# Shaping a nanobody against an R3H domain-containing protein

The target was an R3H domain-containing protein from the nematode Gongylonema pulchrum, possibly represented here by a single domain.

Target sequence: MHKNAKDRHMLLQLEEHMIKLVKDPERNSQKFPAMSSYNRMLVHRVAAFFGLDHNVDQNGTAVVVNKTSHTRLFWTCL

Starting nanobody: QVQLQESGGGLVQAGGSLRLSCAASGNIVDLAPMGWYRQAPGKEREFVAAIALTGYAKYADSVKGRFTISRDNAKNTVYLQMNSLKPEDTAVYYCASGMPEYWGQGTQVTVSS

A model of the two together, with the target as the first chain:
Amino acid sequence: MHKNAKDRHMLLQLEEHMIKLVKDPERNSQKFPAMSSYNRMLVHRVAAFFGLDHNVDQNGTAVVVNKTSHTRLFWTCL
Amino acid sequence: QVQLQESGGGLVQAGGSLRLSCAASGNIVDLAPMGWYRQAPGKEREFVAAIALTGYAKYADSVKGRFTISRDNAKNTVYLQMNSLKPEDTAVYYCASGMPEYWGQGTQVTVSS
């Protein structure tokens, strides 16, 4: 219950940032703050859902997402 | 393991309305994007509607303006309100979660002319 509420808050924020990135023709990437390995896993999952590339930075603690030719807002699971 | 169960399907005359419900057995509806897909006999399964965690909704062109997806996180349930139904909307309708991927067993919607 408490864990699910915390994950929901993170997933909402990640989804919002990814949607804003995807919609913005002036931006091609977004760097997220350094975070736990669990929260980085959430970033990777949401980025994959939007067809974004997702890599960690040189320190291995922050995820950078990048637009690709597969990036889109609509559902592609199937 | 999460199970998704659709309900609310049935027989309706063209121009009518139905509301489909998708109840989840686990806490998924407020943690994942949710969607509706449909499959008519002899055809490939096709996208109908989806709703993001933020509430952003997307629709297939064939249903825009007629169908509305919504979610009730307290009830762990997703809805598809279907208005102005047409015979070509006849299909089995499936509820799905986006990540992780789960599928319902489907509910039959039949629209008679």

The site combined helical residues, including Arg8, Leu11, Glu15, Arg45 and Phe49, with a loop running from Arg72 to Thr76. Both chains are numbered sequentially, without an antibody scheme. All structures and binding effects were predicted rather than measured, so experiments might disagree.

Each variant was made from, and compared with, the best design so far, called the reference. The starting nanobody was the first reference.

## 1. L31S and Y56N

Together, L31S and Y56N lowered predicted affinity. In the reference, CDR1 Leu31 lay against target Arg8, and CDR2 Tyr56 against target Leu73. Smaller polar residues may have given up that packing, but the variant could not be placed reliably.

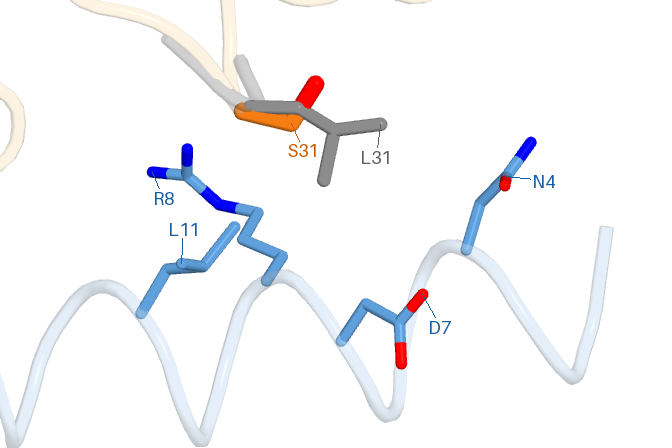
L31S overlaid on the reference pose, with the old side chain gray, the new one orange, and target Asn4, Asp7, Arg8 and Leu11 blue. Only one of the repeated predictions is pictured each time, with dashes for its possible hydrogen bonds; some don't hold up in repeat predictions, and the text doesn't count them.

## 2. L31D and G35M

With L31D and G35M, predicted affinity was lower. Aspartate might have paired with target Arg8, while methionine added bulk where binder Gly35 had only grazed target Trp75. No dependable pose emerged to show what either did.

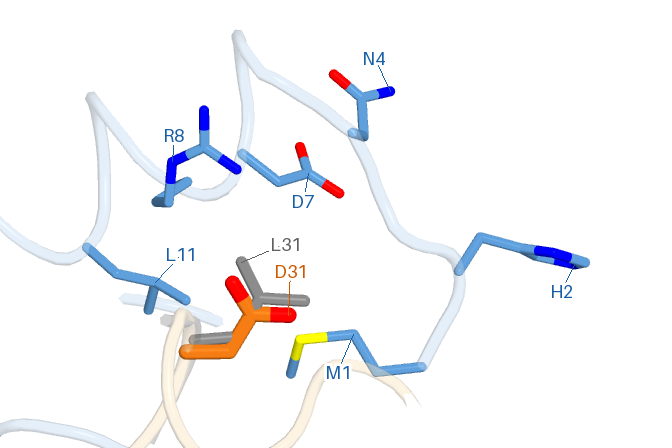
L31D beside target Asn4, Asp7, Arg8 and Leu11.

## 3. P33I

The single mutation P33I gave lower predicted affinity. CDR1 Pro33 had rested on target Phe49 and Trp75. Its ring may have steadied the loop in this background, although the variant's uncertain placement left the cause open.

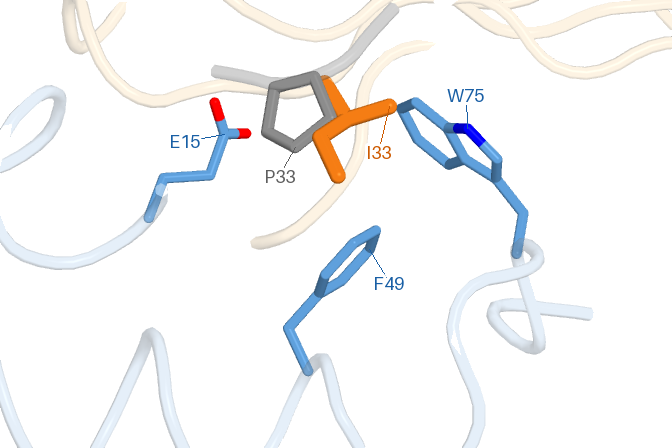
P33I overlaid on the reference pose, near target Glu15, Phe49 and Trp75.

## 4. A32L and L53F

A32L with L53F raised predicted affinity, and both were carried forward. Binder Leu32 reached target Leu11, whereas alanine had lacked a stable partner. In CDR2, Phe53 retained packing against target Leu11 and Leu12 and the backbone hydrogen bond to Glu15, while trading packing on Glu15 for Arg8.

Elsewhere in CDR1, Asp30 and Leu31 left target Arg8, Ile28 met target Arg8 and Leu11, and Val29 met target Arg45. The pair probably covered the helices' nonpolar surface more fully.

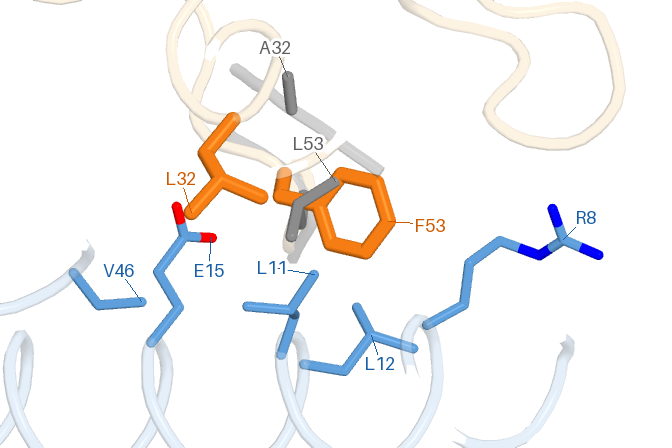
A32L and L53F among target Arg8, Leu11, Leu12, Glu15 and Val46.

## 5. P100G

After P100G, predicted affinity fell. CDR3 Pro100 had touched target Trp75 and Leu78. Glycine removes the ring and loosens the backbone, either of which could have mattered, but the modelled complex was too uncertain to tell.

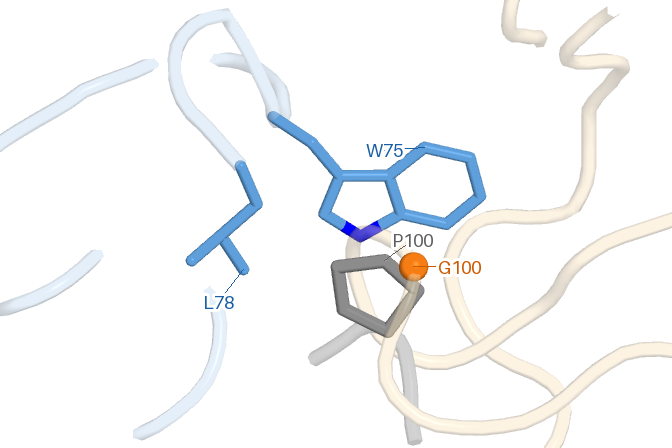
P100G overlaid on the reference pose, beside target Trp75 and Leu78.

## 6. A52G and K58N

The variant carrying A52G and K58N had higher predicted affinity and became the reference. Both original CDR2 residues had leaned on target Phe74. Gly52 now hardly reached it, while Asn58 hydrogen-bonded to its backbone and stayed against target Thr76.

Binder Pro33 gained contact with target Phe74 as binder Tyr56 lost it, and framework Phe47 met target Trp75. The smaller side chains may together have let the target loop settle differently.

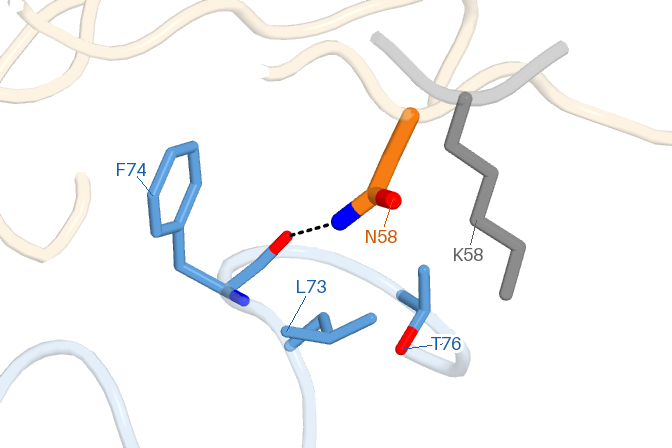
K58N beside target Leu73, Phe74 and Thr76.

## 7. Y56W and M99W

Introducing Y56W and M99W made predicted affinity much lower. Binder Tyr56 had contacted target Ile19 and Leu73, and CDR3 Met99 had contacted target Ala48 and Phe49. One or both indole rings may have been too bulky, though no trustworthy pose supported that inference.

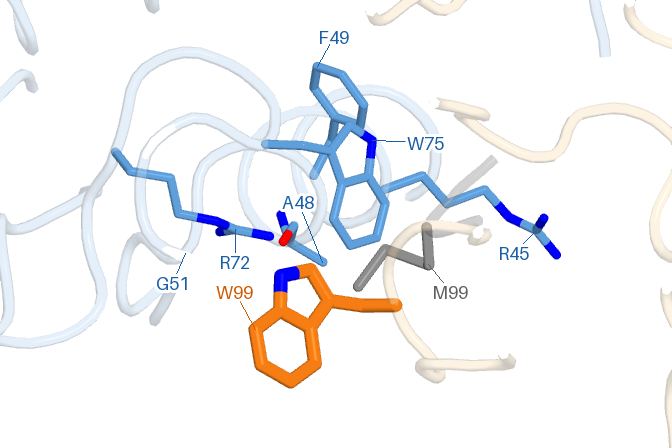
M99W near target Arg45, Ala48, Phe49, Arg72 and Trp75.

## 8. P33I

Made in the current reference, P33I yielded higher predicted affinity and was kept. Binder Ile33 touched the same target rings as proline: Phe49, Phe74 and Trp75. Binder Tyr56 regained target Phe74, while binder Glu101 lost its salt bridge to target Arg45.

The same mutation had been unfavorable in variant 3. The intervening changes at binder positions 32, 52, 53 and 58 had presumably created a setting in which isoleucine fitted the aromatic cluster better.

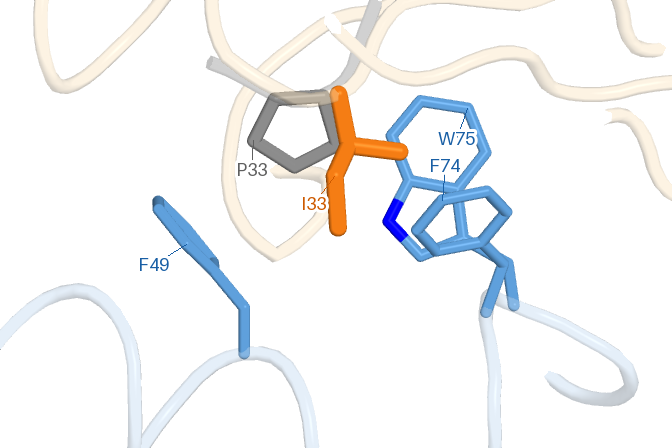
P33I among target Phe49, Phe74 and Trp75.

## 9. V29I and P100L

Combining V29I with P100L reduced predicted affinity. Binder Ile29 kept valine's target partners, Leu11, Leu42 and Arg45. Binder Leu100 reached target Leu78 as well as Trp75, and binder Tyr56 picked up target Lys23. These added contacts did not explain the decline.

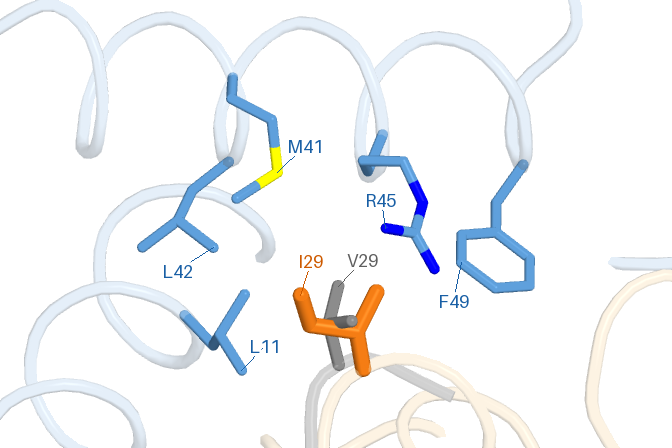
V29I near target Leu11, Leu42, Arg45 and Phe49.

## 10. N58L

N58L left predicted affinity essentially unchanged, so asparagine stayed. In this reference, binder Asn58 rested against target Phe74, and leucine extended the contact to Leu73. Binder Val29 and Tyr56 gained target Phe49 and Lys23, respectively, but binder Phe53 lost target Leu11. A polar side chain thus seemed dispensable at position 58.

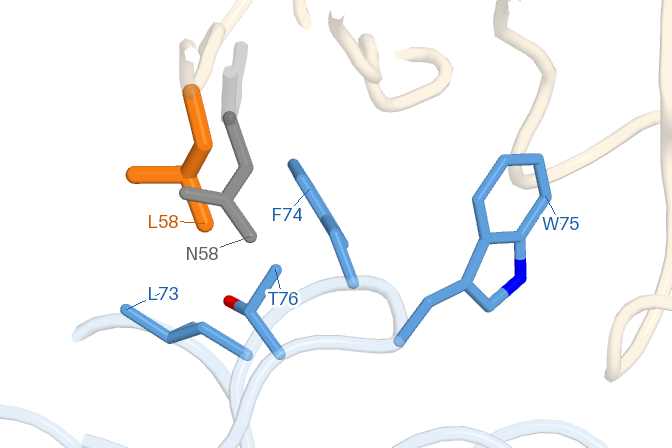
N58L alongside target Leu73, Phe74, Trp75 and Thr76.

## 11. L32W

With L32W, predicted affinity dropped sharply. Tryptophan retained leucine's contacts with target Leu11, Val46 and Phe49, added Phe50, and hydrogen-bonded to Glu15. However, binder Ile28, Tyr37 and Ala50 lost target Leu11, Trp75 and Phe74, respectively. The large ring may have made its own contacts by prying others apart.

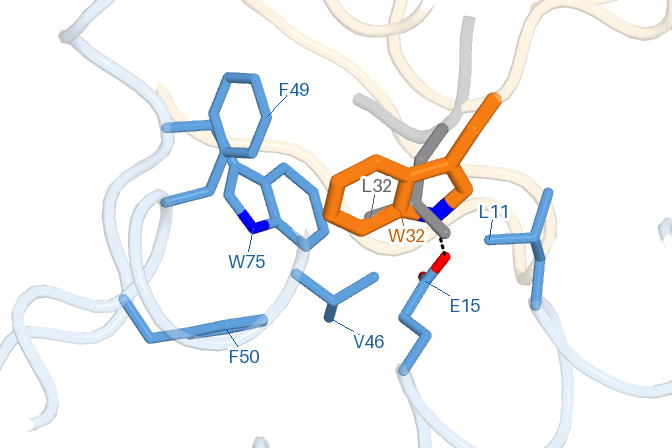
L32W among target Leu11, Glu15, Val46, Phe49 and Phe50.

## 12. P100W

P100W resulted in lower predicted affinity. The new side chain still met target Trp75 and also reached Cys77, but framework Tyr37 and Phe47 both lost target Trp75, and binder Ala50 lost target Phe74. Since glycine had also fared poorly, proline's compact, constrained shape probably suited this position.

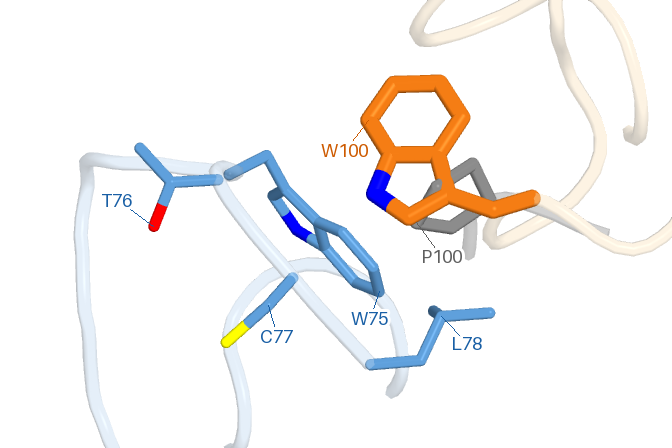
P100W beside target Trp75, Thr76, Cys77 and Leu78.

## 13. I33F

The I33F variant showed far lower predicted affinity. Binder Phe33 kept target Phe49 and Trp75 but exchanged Phe74 for Glu15 and Phe50, and binder Val29 lost target Leu11. A flat ring apparently fitted this aromatic cluster less well than a branched aliphatic chain.

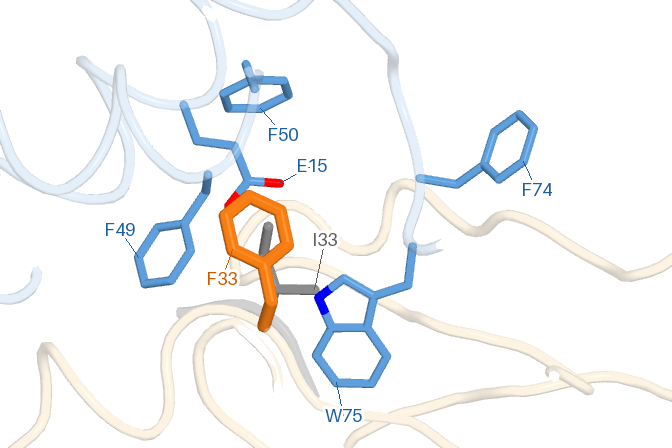
I33F among target Glu15, Phe49, Phe50, Phe74 and Trp75.

## 14. I28Y and I33G

Pairing I28Y with I33G greatly lowered predicted affinity, and no reliable arrangement was found. Tyrosine enlarged a binder residue that had lain against target Arg8 and Leu11, while glycine removed the side chain facing target Phe49, Phe74 and Trp75. Either could have been responsible.

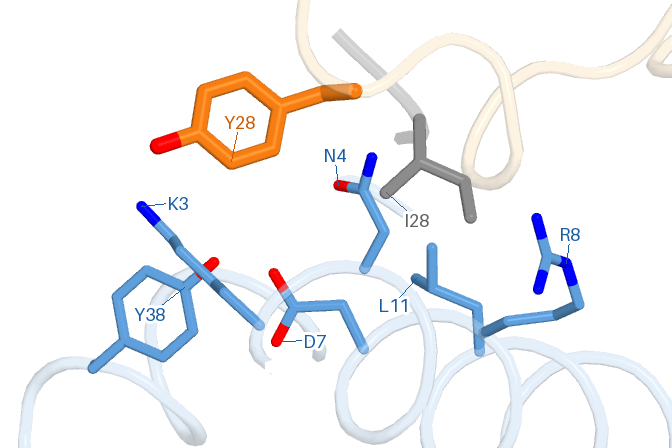
I28Y overlaid on the reference pose, near target Asn4, Asp7, Arg8 and Leu11.

## 15. I28N and G98A

For I28N with G98A, predicted affinity was much lower, and the pose shifted. Binder Asn28 hydrogen-bonded to target Asn4 instead of covering Arg8 and Leu11. CDR3 Ala98 touched target Phe49 but lacked glycine's backbone hydrogen bond to target Trp75.

Binder Leu31 regained target Arg8, yet binder Val29 lost target Leu11 and Arg45, and binder Asp30 lost its salt bridge to that same Arg45. One or both mutations seemed to have unseated CDR1.

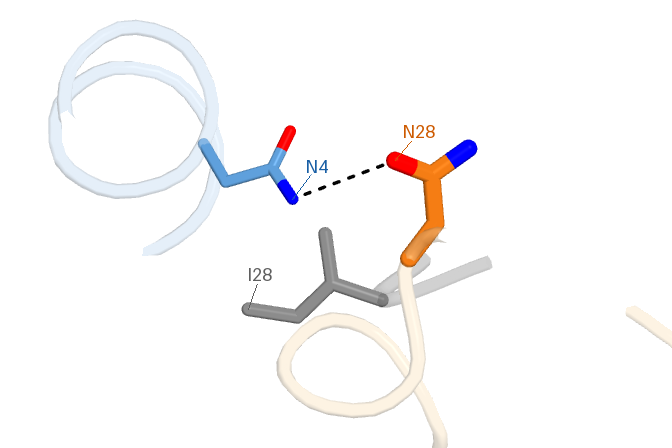
I28N near target Asn4, with the reference binder overlaid on the new pose.

## 16. I33V

I33V brought a steep fall in predicted affinity. Although only one carbon smaller, valine kept just target Trp75, losing Phe49 and Phe74. Binder Val29 and Ala50 also parted from target Leu11 and Phe74, respectively. Isoleucine's extra reach appeared to matter for spanning the cluster.

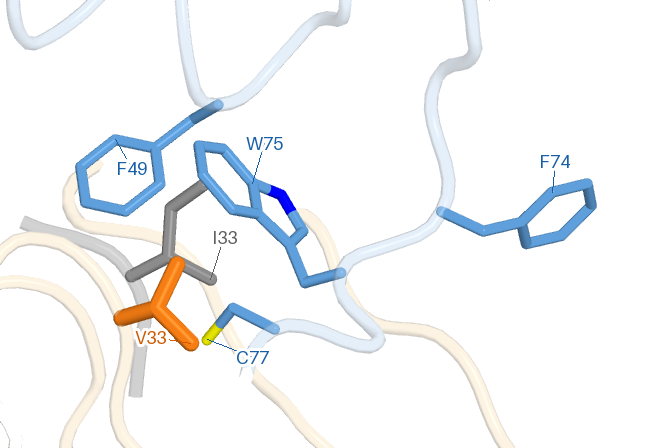
I33V near target Phe49, Phe74, Trp75 and Cys77.

## 17. L32I

The isomeric exchange L32I left predicted affinity far lower. Binder Ile32 held target Leu11 and Phe49 but missed Val46, and binder Val29 lost target Leu11. Branching closer to the backbone probably spoiled the fit, suggesting, as tryptophan had, that hydrophobicity alone was insufficient.

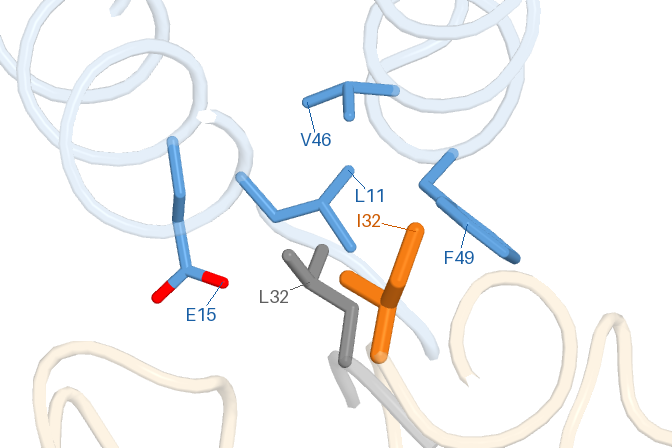
L32I among target Leu11, Glu15, Val46 and Phe49.

## 18. Y56M and G98F

Y56M and G98F together produced much lower predicted affinity. Methionine replaced a binder ring that had spanned target Ile19, Leu73 and Phe74. Phenylalanine may have crowded the spot where the backbone of binder Gly98 bonded to target Trp75, but the new contacts could not be established.

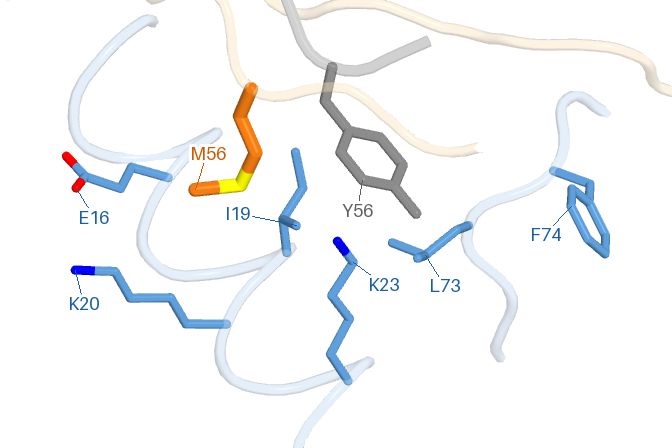
Y56M near target Ile19, Lys23, Leu73 and Phe74.

## 19. D30E

With D30E, predicted affinity was higher, and the mutation was retained. Binder Glu30 preserved aspartate's salt bridge to target Arg45, and CDR3 Glu101 regained its own. The extra methylene may have allowed the arginine to engage both carboxylates.

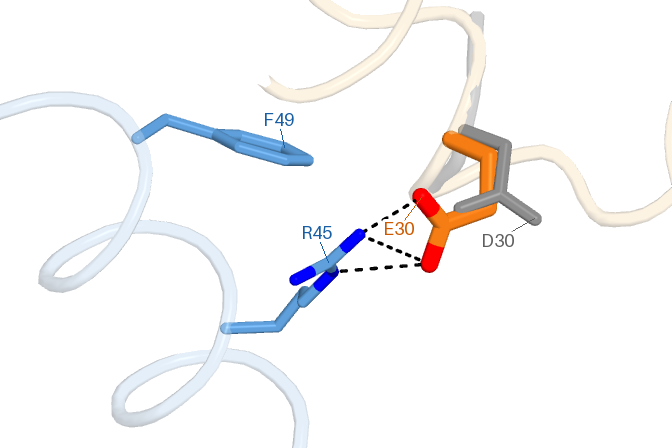
D30E beside target Arg45 and Phe49.

## The resulting interface

Variant 19 was the best overall, with far higher predicted affinity than the starting nanobody. It carried D30E, A32L, P33I, A52G, L53F and K58N.

Final sequence: QVQLQESGGGLVQAGGSLRLSCAASGNIVELLIMGWYRQAPGKEREFVAAIGFTGYANYADSVKGRFTISRDNAKNTVYLQMNSLKPEDTAVYYCASGMPEYWGQGTQVTVSS

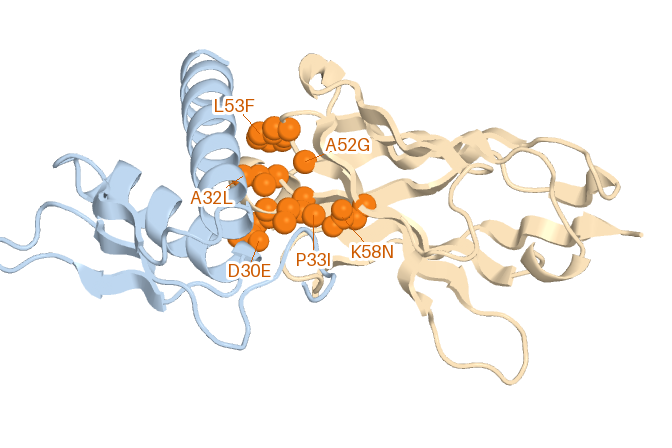
The final complex, with the target pale blue, the binder pale orange, and side chains that differ from the start as orange spheres.

The predictions favored a closely fitted aliphatic CDR1. Binder Leu32 lay against target Leu11, Val46 and Phe49, while binder Ile33, once the other positions had changed, suited target Phe49, Phe74 and Trp75. Binder Ile28, Val29 and Phe53 extended the nonpolar cover over the helices, and the ring of binder Tyr56 linked target Ile19 to the loop.

Around this core, the favored design offered acidic Glu30 and Glu101 to target Arg45, and CDR2 hydrogen bonds to target Glu15. It enclosed target Trp75 with framework aromatics and compact Gly98 and Pro100, while binder position 58 accepted asparagine or leucine.

The predictions argued against aromatic bulk at binder positions 32, 33 and 100, altered branching at 32, shortening Ile33, and glycine at 100. Overall, they favored side chains that fitted while preserving their neighbors' contacts over those that simply touched more of the target.